Side-chain substitutions in a nanobody against an NTF2 family protein

The target was a nuclear transport factor 2 (NTF2) family protein from Alphaproteobacteria, possibly one domain of a longer chain. Its binding site lay mainly on β-strands, with an exposed strand edge beside a hydrophobic patch. The binder was a nanobody, and both chains are numbered sequentially, without an antibody numbering scheme. All structures and changes in binding described here were predicted by computation, and none was measured.

Target sequence: MSLKHSFAQLKAQGYDHSDIHEIKACITGADTAWAGMKFTRLTAAGTPLPPKDRASGYDLKKFEDGWRIVKLTGADAGKPLVCPVAQ

Starting nanobody: QVQLQESGGGLVAAGGSLRLSCAASGNIDLILYMGWYRQAPGKERELVASIFLGILTHYADSVKGRFTISRDNAKNTVYLAMASLKPEDTAVYYCAAAVLPPGQVEVTVTRDDNYWGQGTQVTVSS

Predicted starting complex, target first:
Amino acid sequence: MSLKHSFAQLKAQGYDHSDIHEIKACITGADTAWAGMKFTRLTAAGTPLPPKDRASGYDLKKFEDGWRIVKLTGADAGKPLVCPVAQ
Amino acid sequence: QVQLQESGGGLVAAGGSLRLSCAASGNIDLILYMGWYRQAPGKERELVASIFLGILTHYADSVKGRFTISRDNAKNTVYLAMASLKPEDTAVYYCAAAVLPPGQVEVTVTRDDNYWGQGTQVTVSS
Repeated sequence: MSLKHSFAQLKAQGYDHSDIHEIKACITGADTAWAGMKFTRLTAAGTPLPPKDRASGYDLKKFEDGWRIVKLTGADAGKPLVCPVAQ
Repeated sequence: QVQLQESGGGLVAAGGSLRLSCAASGNIDLILYMGWYRQAPGKERELVASIFLGILTHYADSVKGRFTISRDNAKNTVYLAMASLKPEDTAVYYCAAAVLPPGQVEVTVTRDDNYWGQGTQVTVSS
């Protein structure tokens, strides 16, 4: 299932935007980093789409023109955001 | 430490367009979040649009379909393209950012940890 297809399914469920309530960022190497967030998905009316507690994670790499996401790693919403082990 | 410089505000007729810019400079290793807030006279500051890690965007309902936030990866600069402007969009627009400073190997931030710009006035005449 492609990323576009998954997003279309979210919109069909009433997804409007996310409320991000925590961000963690970590340097994992000379030109690598990780960032994670905890968030709640909301409808336009402000009603949470279950599950209320969600988390995501991202591997980042620094290029000449700035940092970019290079991988979606996920994160456990039931646990604190933690830095991955540096290489 | 971190400075945010807004530009692009001004006076515009209803139905018109403006593009705001916010350049971040100073002790920055990684920009986690940049956003635009606005405050009209007698009202509380409200979120207009934000961008997480340069790609994940969020908009207030009042501006969806009219405003677009974007980021220039090379310049630590965020833009707010504003179209179909209405008199109720009149406000001071503030840039906000959350960053990882150089020399820090990790940070945890919430909305209260933002750096703020000085603001730029947008006035939409009827």

At the start, the nanobody's CDR3 paired through its backbone with target Ile23, Ala25 and Ile27. CDR2 covered a patch including target Met37, Tyr58, Leu60 and Ile69, while CDR1 reached target Lys62 and Trp67. Each mutant was compared with the working design, the best found up to that point, which changed only where stated. Substitutions always refer to the nanobody.

1. With Phe52Leu and Thr108Ile, the modelled interface deteriorated. In CDR2, Phe52 had lain against target Ile20, Ile23, Met37 and Tyr58; in CDR3, Thr108 had hydrogen-bonded to target Lys24. The mutant could not be placed reliably, so its contacts were unknown, although losing either the ring or the hydroxyl could have been costly.

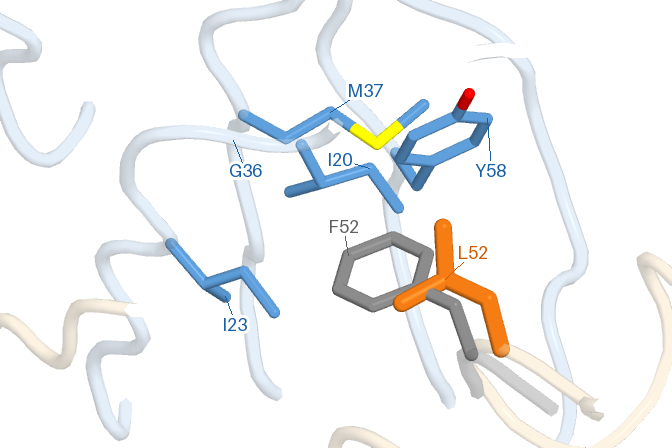
Phe52Leu beside target Ile20, Ile23, Met37 and Tyr58, with the old side chain in gray, the new in orange and target residues in blue. These views use one predicted model apiece and draw its polar contacts as dashes; the text goes by what most predictions agree on, which may be fewer bonds.

2. Tyr33Trp and Leu53Ile left predicted binding essentially unchanged. In CDR1, tryptophan met target Ile23 more fully than tyrosine had. In CDR2, isoleucine retained target Leu60 and Ile69 but lost Ala35 and Tyr58. A gain and a loss may have cancelled.

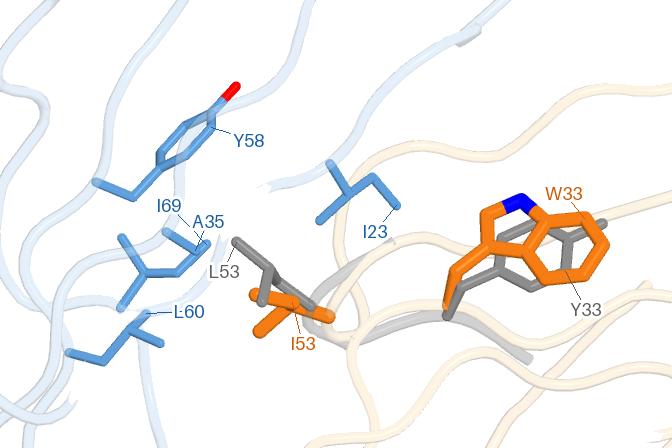
Leu53Ile and Tyr33Trp with target Ile23, Ala35, Tyr58, Leu60 and Ile69.

3. The mutant carrying Leu56Ile and Val105Lys was predicted to bind more tightly and became the working design. Residue 56 in CDR2 still rested on target Tyr58, and residue 105 in CDR3 kept its backbone hydrogen bond to target Ile27, a bond that needs no particular side chain. These unchanged contacts did not explain the gain.

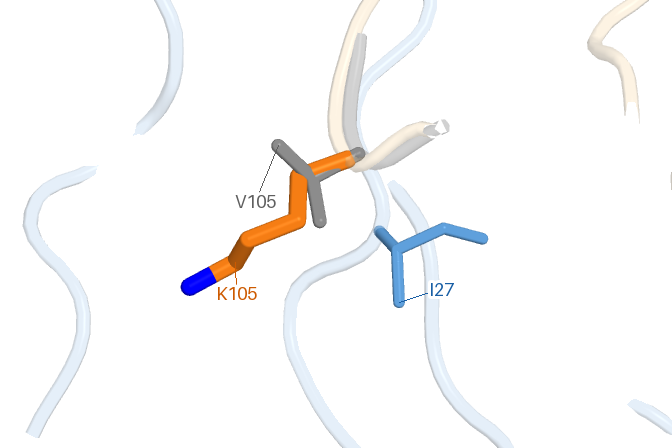
Val105Lys next to target Ile27.

4. Asp29Met with Thr108Phe weakened predicted binding. In CDR1, methionine exchanged a salt bridge to target Lys62 and a backbone hydrogen bond to Trp67 for contact with Ile27. Phenylalanine lay against target Glu22 and Lys24 but could not supply threonine's hydrogen bond. Greasy side chains may have been poor replacements among these charged neighbours.

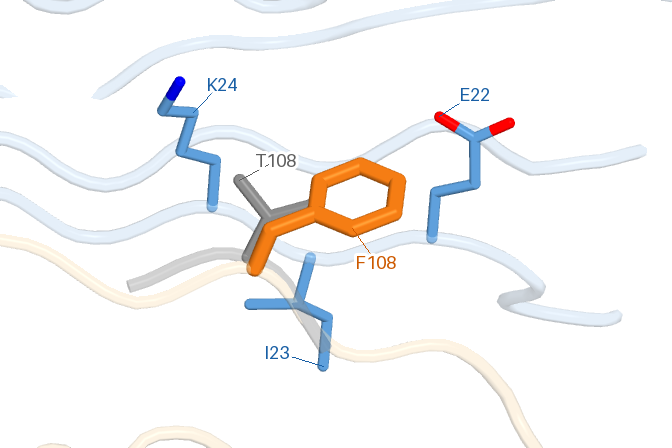
Thr108Phe with target Glu22, Ile23 and Lys24.

5. The modelled interface also deteriorated with Leu53Pro and Tyr59Phe, both in CDR2. Proline lost target Ala35 and Tyr58, instead meeting Trp67 and Arg68 and forming a backbone hydrogen bond with Ile69. Residue 59 stayed peripheral. The nanobody's Asp29, Ile56 and Val109 also lost contacts, suggesting that proline's constrained backbone had shifted the fit.

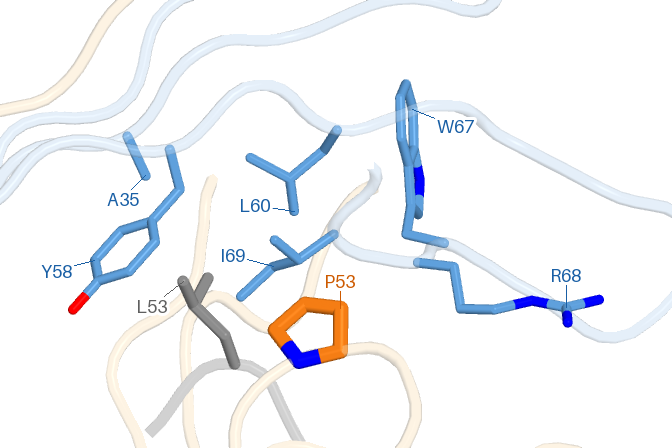
Leu53Pro among target Ala35, Tyr58, Leu60, Trp67, Arg68 and Ile69.

6. Val109Leu and Asn114Tyr, both in CDR3, improved the modelled interface and were carried forward. Leucine kept the backbone bond to target Ile23 but lost valine's side-chain packing, while tyrosine grazed target Ile20 and Ile23, where asparagine had made no lasting contact. Nanobody Phe52 gained contact with target Gly36, and Val107 with Ala25. The loop may have settled more closely, though neither substitution could be credited alone.

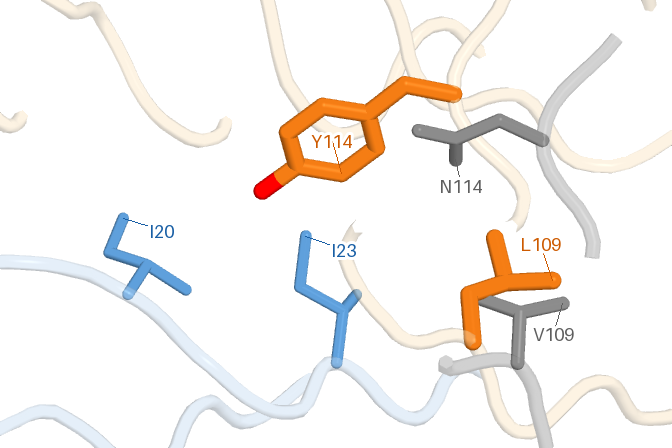
Val109Leu and Asn114Tyr near target Ile20 and Ile23.

7. Val107Trp and Tyr114Trp gave a mutant predicted to bind much more weakly. Trp107 kept its backbone bond to target Ala25 and reached Ile27, and Trp114 lay against target Ile20. However, nanobody Leu100 lost target Ile27, and the Asp29 salt bridge disappeared. The bulky rings probably made their contacts at the expense of existing ones.

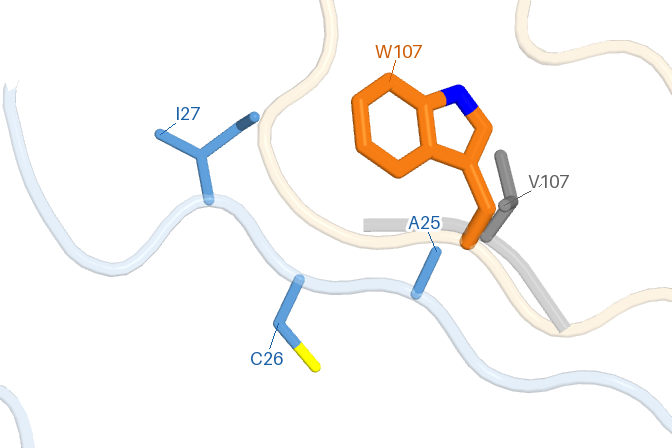
Val107Trp beside target Ala25, Cys26 and Ile27.

8. Predicted binding held steady with Asp29Leu and Arg111Pro. Leucine gave up the salt bridge to target Lys62 but touched Ile27 and made a backbone hydrogen bond to Trp67. In CDR3, proline traded a salt bridge to target Asp19 for packing against His21. Neither bridge appeared essential, which shifted suspicion in mutant 4 towards Thr108Phe.

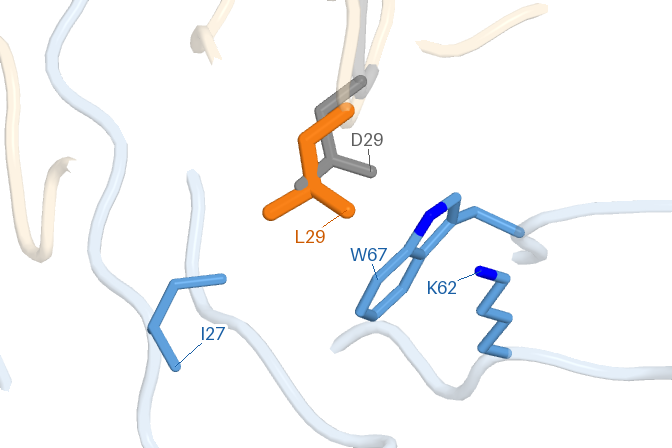
Asp29Leu with target Ile27, Lys62 and Trp67.

9. After Ile56Val and Tyr114Ile, the nanobody was predicted to bind more weakly. Valine still met target Tyr58, but Ile114 lost tyrosine's light contact with target Ile20 and Ile23. Both side chains were smaller and may have covered the hydrophobic surface less well.

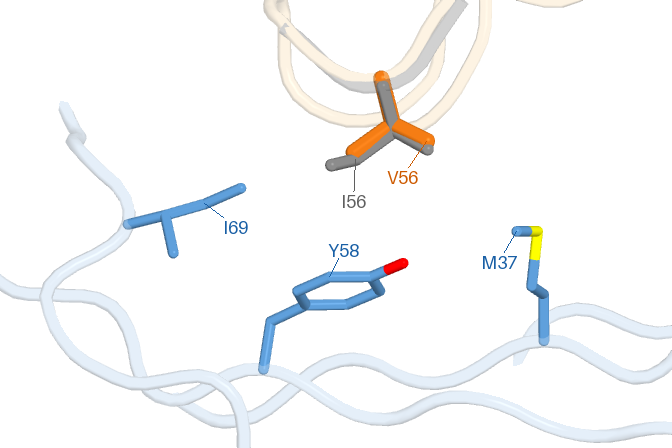
Ile56Val near target Met37, Tyr58 and Ile69.

10. Leu32Gly and Tyr33Phe, neighbours in CDR1, caused a large deterioration of the modelled interface. Phenylalanine preserved the packing on target Ile20 and Ile23 that Tyr33 made in this working design. Glycine abandoned leucine's contacts with target Ile23 and Ala25, making a cavity and a looser loop the likelier explanation.

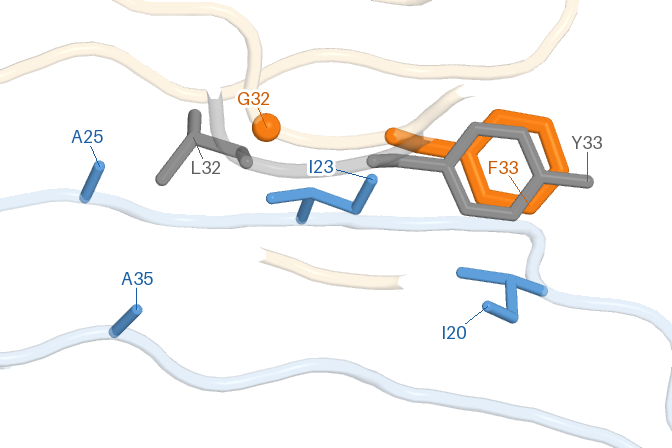
Leu32Gly and Tyr33Phe with target Ile20, Ile23, Ala25 and Ala35.

11. Asp29Ser and Lys105Thr made no appreciable difference to predicted binding. Serine lost the salt bridge to target Lys62 and only brushed Trp67. Threonine kept the backbone bond to target Ile27 and added side-chain contact with it. Both positions seemed tolerant.

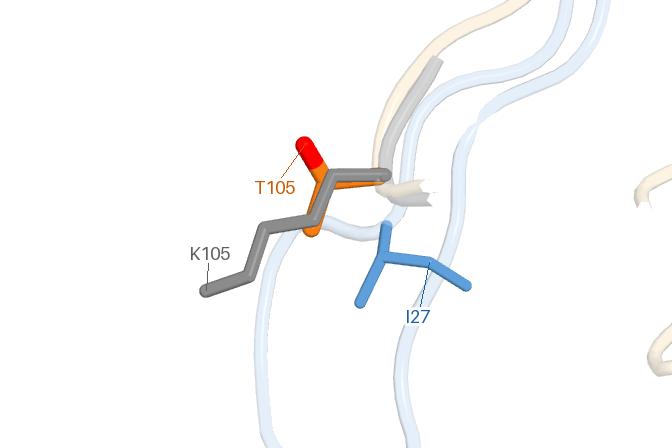
Lys105Thr next to target Ile27.

12. Predicted binding fell sharply with Tyr33Val and Val107Trp. Val33 retained target Ile23 but no longer reached Ile20, and Trp107 kept its backbone bond to target Ala25 without valine's packing there. Both mutants containing Trp107 had thus fared very poorly, suggesting limited room, although it was never tested alone.

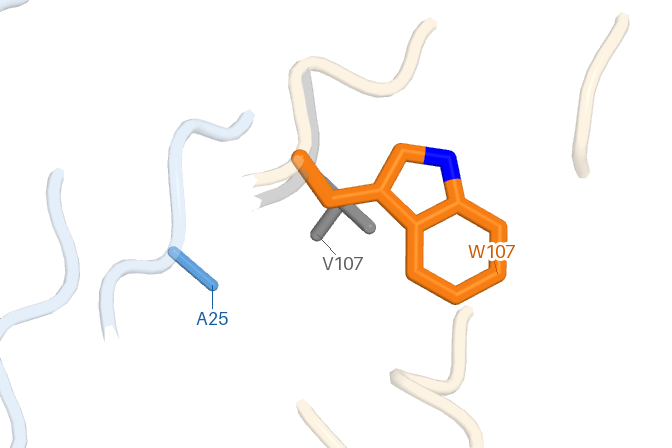
Val107Trp beside target Ala25.

13. The Tyr33Arg and Arg111Gly mutant was predicted to bind more weakly. Arginine still lay on target Ile20 and Ile23, but brought a charge to a nonpolar surface. Glycine lost the salt bridge to target Asp19. Since mutant 8 had tolerated that loss, the misplaced charge or added loop flexibility seemed more plausible causes.

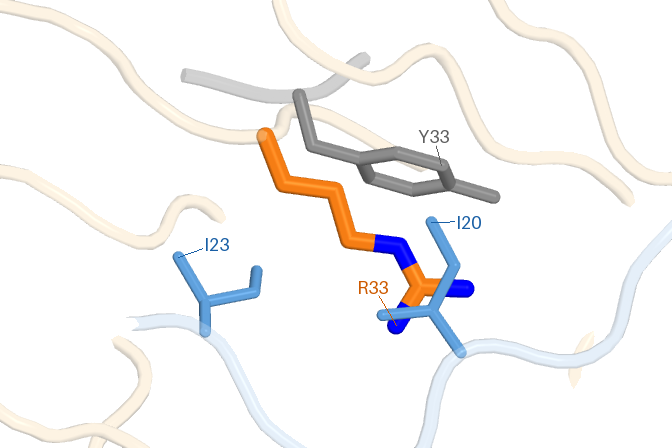
Tyr33Arg against target Ile20 and Ile23.

14. With Ser50Thr and Leu100Gln, the modelled interface deteriorated. Threonine lost serine's marginal CDR2 contact with target Ile20. In CDR3, glutamine still touched target Ile27, but its polar amide was probably a poorer partner than leucine. The Asp29 salt bridge and the contact of Phe52 with target Gly36 were also lost.

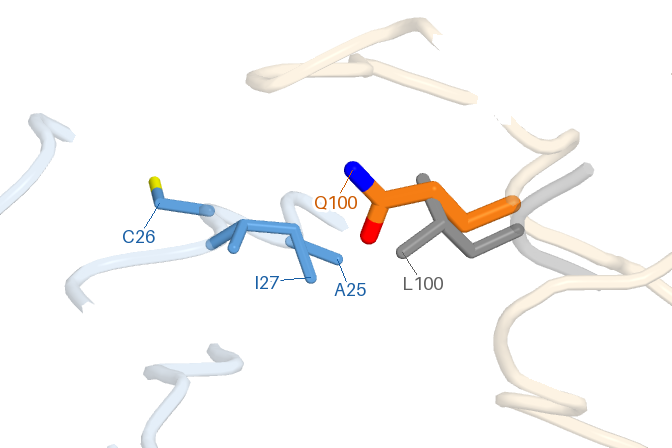
Leu100Gln near target Ala25, Cys26 and Ile27.

15. Tyr33Lys combined with Leu53Ile reduced predicted binding. Lysine kept target Ile23 but lost Ile20, while isoleucine lost target Ala35. Nanobody Asp61 also lost its bonds to target Lys11 and Asp16. Leu53Ile had been tolerated alongside Trp33 in an earlier background, so the results hinted at a preference for an aromatic over a charged residue at 33.

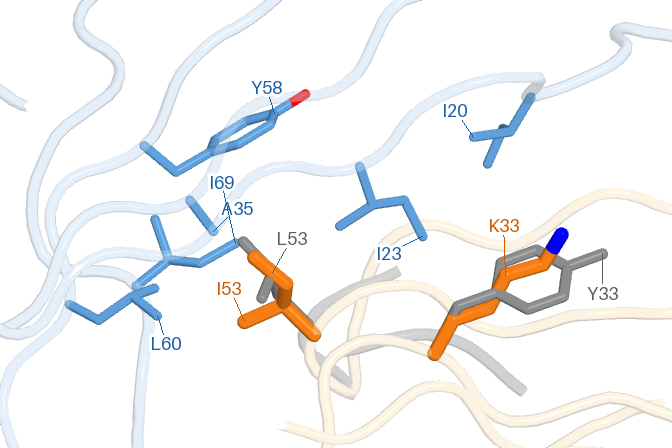
Leu53Ile and Tyr33Lys with target Ile20, Ile23, Ala35, Tyr58, Leu60 and Ile69.

16. Leu30Ile and His58Asn were predicted to tighten binding, and both entered the working design. In CDR1, isoleucine kept target Trp67 and added Leu60. In CDR2, asparagine gave up histidine's contact with target Met37 but hydrogen-bonded to the backbone of Ser18. Nanobody framework residues Lys64 and Asn73 gained hydrogen bonds to the backbones of target Asp16 and Asp65, respectively. The benefit may therefore have come from a better fit across the site.

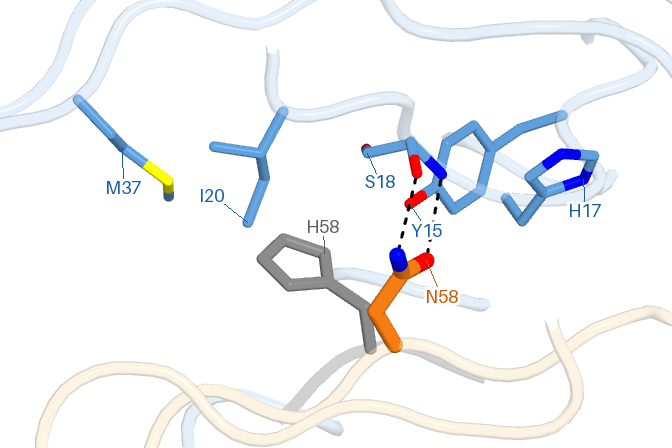
His58Asn among target Tyr15, His17, Ser18, Ile20 and Met37.

17. For Leu53Ile with Leu100Asp, the modelled interface deteriorated severely, and no dependable binding orientation emerged. Leu53 had contacted target Ala35, Tyr58, Leu60 and Ile69, and Leu100 had covered target Ile27. Given the milder outcomes of other Ile53 mutants, a carboxylate beside the nonpolar Ile27 was the more likely cause.

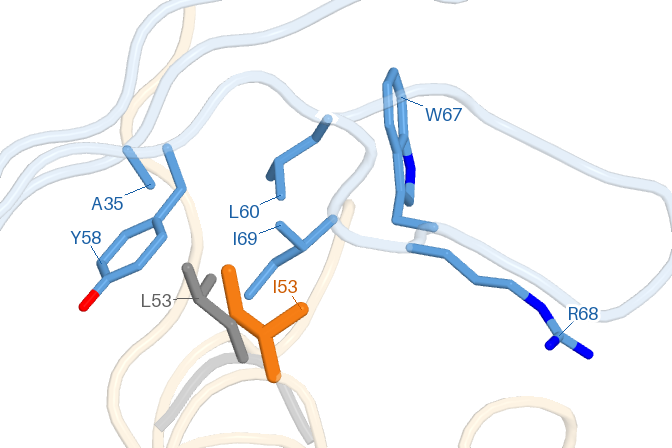
Leu53Ile, overlaid on the working design's pose, with target Ala35, Tyr58, Leu60, Trp67, Arg68 and Ile69.

18. Leu32Tyr and Tyr114Val produced a mutant predicted to bind far more weakly, whose position on the target was uncertain. Tyrosine may have been too large for the space Leu32 filled against target Ile23 and Ala25. Valine may also have been too short to brush target Ile20 and Ile23 as Tyr114 had.

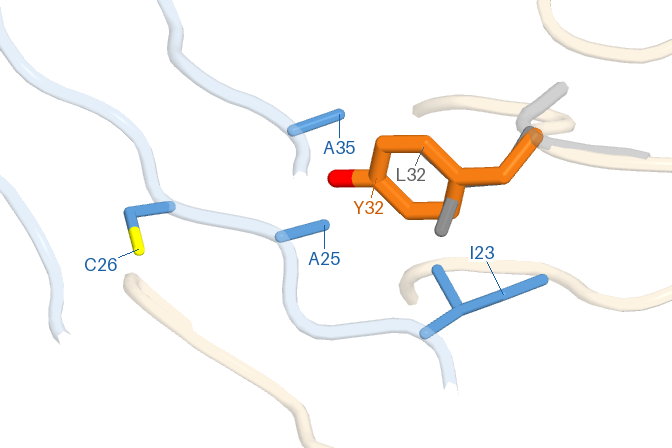
Leu32Tyr beside target Ile23, Ala25, Cys26 and Ala35.

The best design overall was mutant 16, which combined Leu30Ile, Leu56Ile, His58Asn, Val105Lys, Val109Leu and Asn114Tyr. Its interface was modelled with confidence, and it was predicted to bind much more tightly than the starting nanobody.

Final nanobody: QVQLQESGGGLVAAGGSLRLSCAASGNIDIILYMGWYRQAPGKERELVASIFLGIITNYADSVKGRFTISRDNAKNTVYLAMASLKPEDTAVYYCAAAVLPPGQKEVTLTRDDYYWGQGTQVTVSS

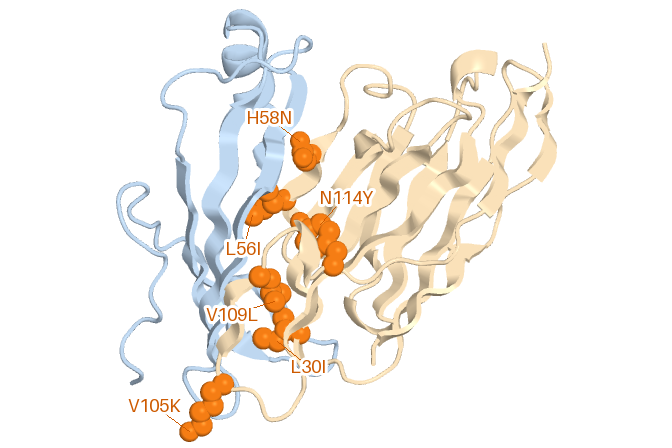
The final complex, with the target in pale blue, the nanobody in pale orange and side chains differing from the start as orange spheres.

Because substitutions came in pairs, preferences at single positions remained inferences. The predictions favored a binder whose residues 105, 107 and 109 paired by backbone with target Ile27, Ala25 and Ile23, with compact Val107 and with Glu106 and Thr108 as polar partners for target Lys24. Beside this strand they favored well-fitted hydrophobic side chains: leucine at 32 and 100, aromatic rings at 33 and 52, leucine at 53, isoleucine at 30 and 56, and tyrosine at 114. Asparagine at 58 suited the target's exposed backbone at Ser18, while positions 29, 105 and 111 allowed some variety. The changes to avoid, by the same predictions, were charge at 33, polar or charged groups at 100, tryptophan at 107, glycine or tyrosine at 32, proline at 53, small aliphatic residues at 114 and hydrophobic replacements for Thr108.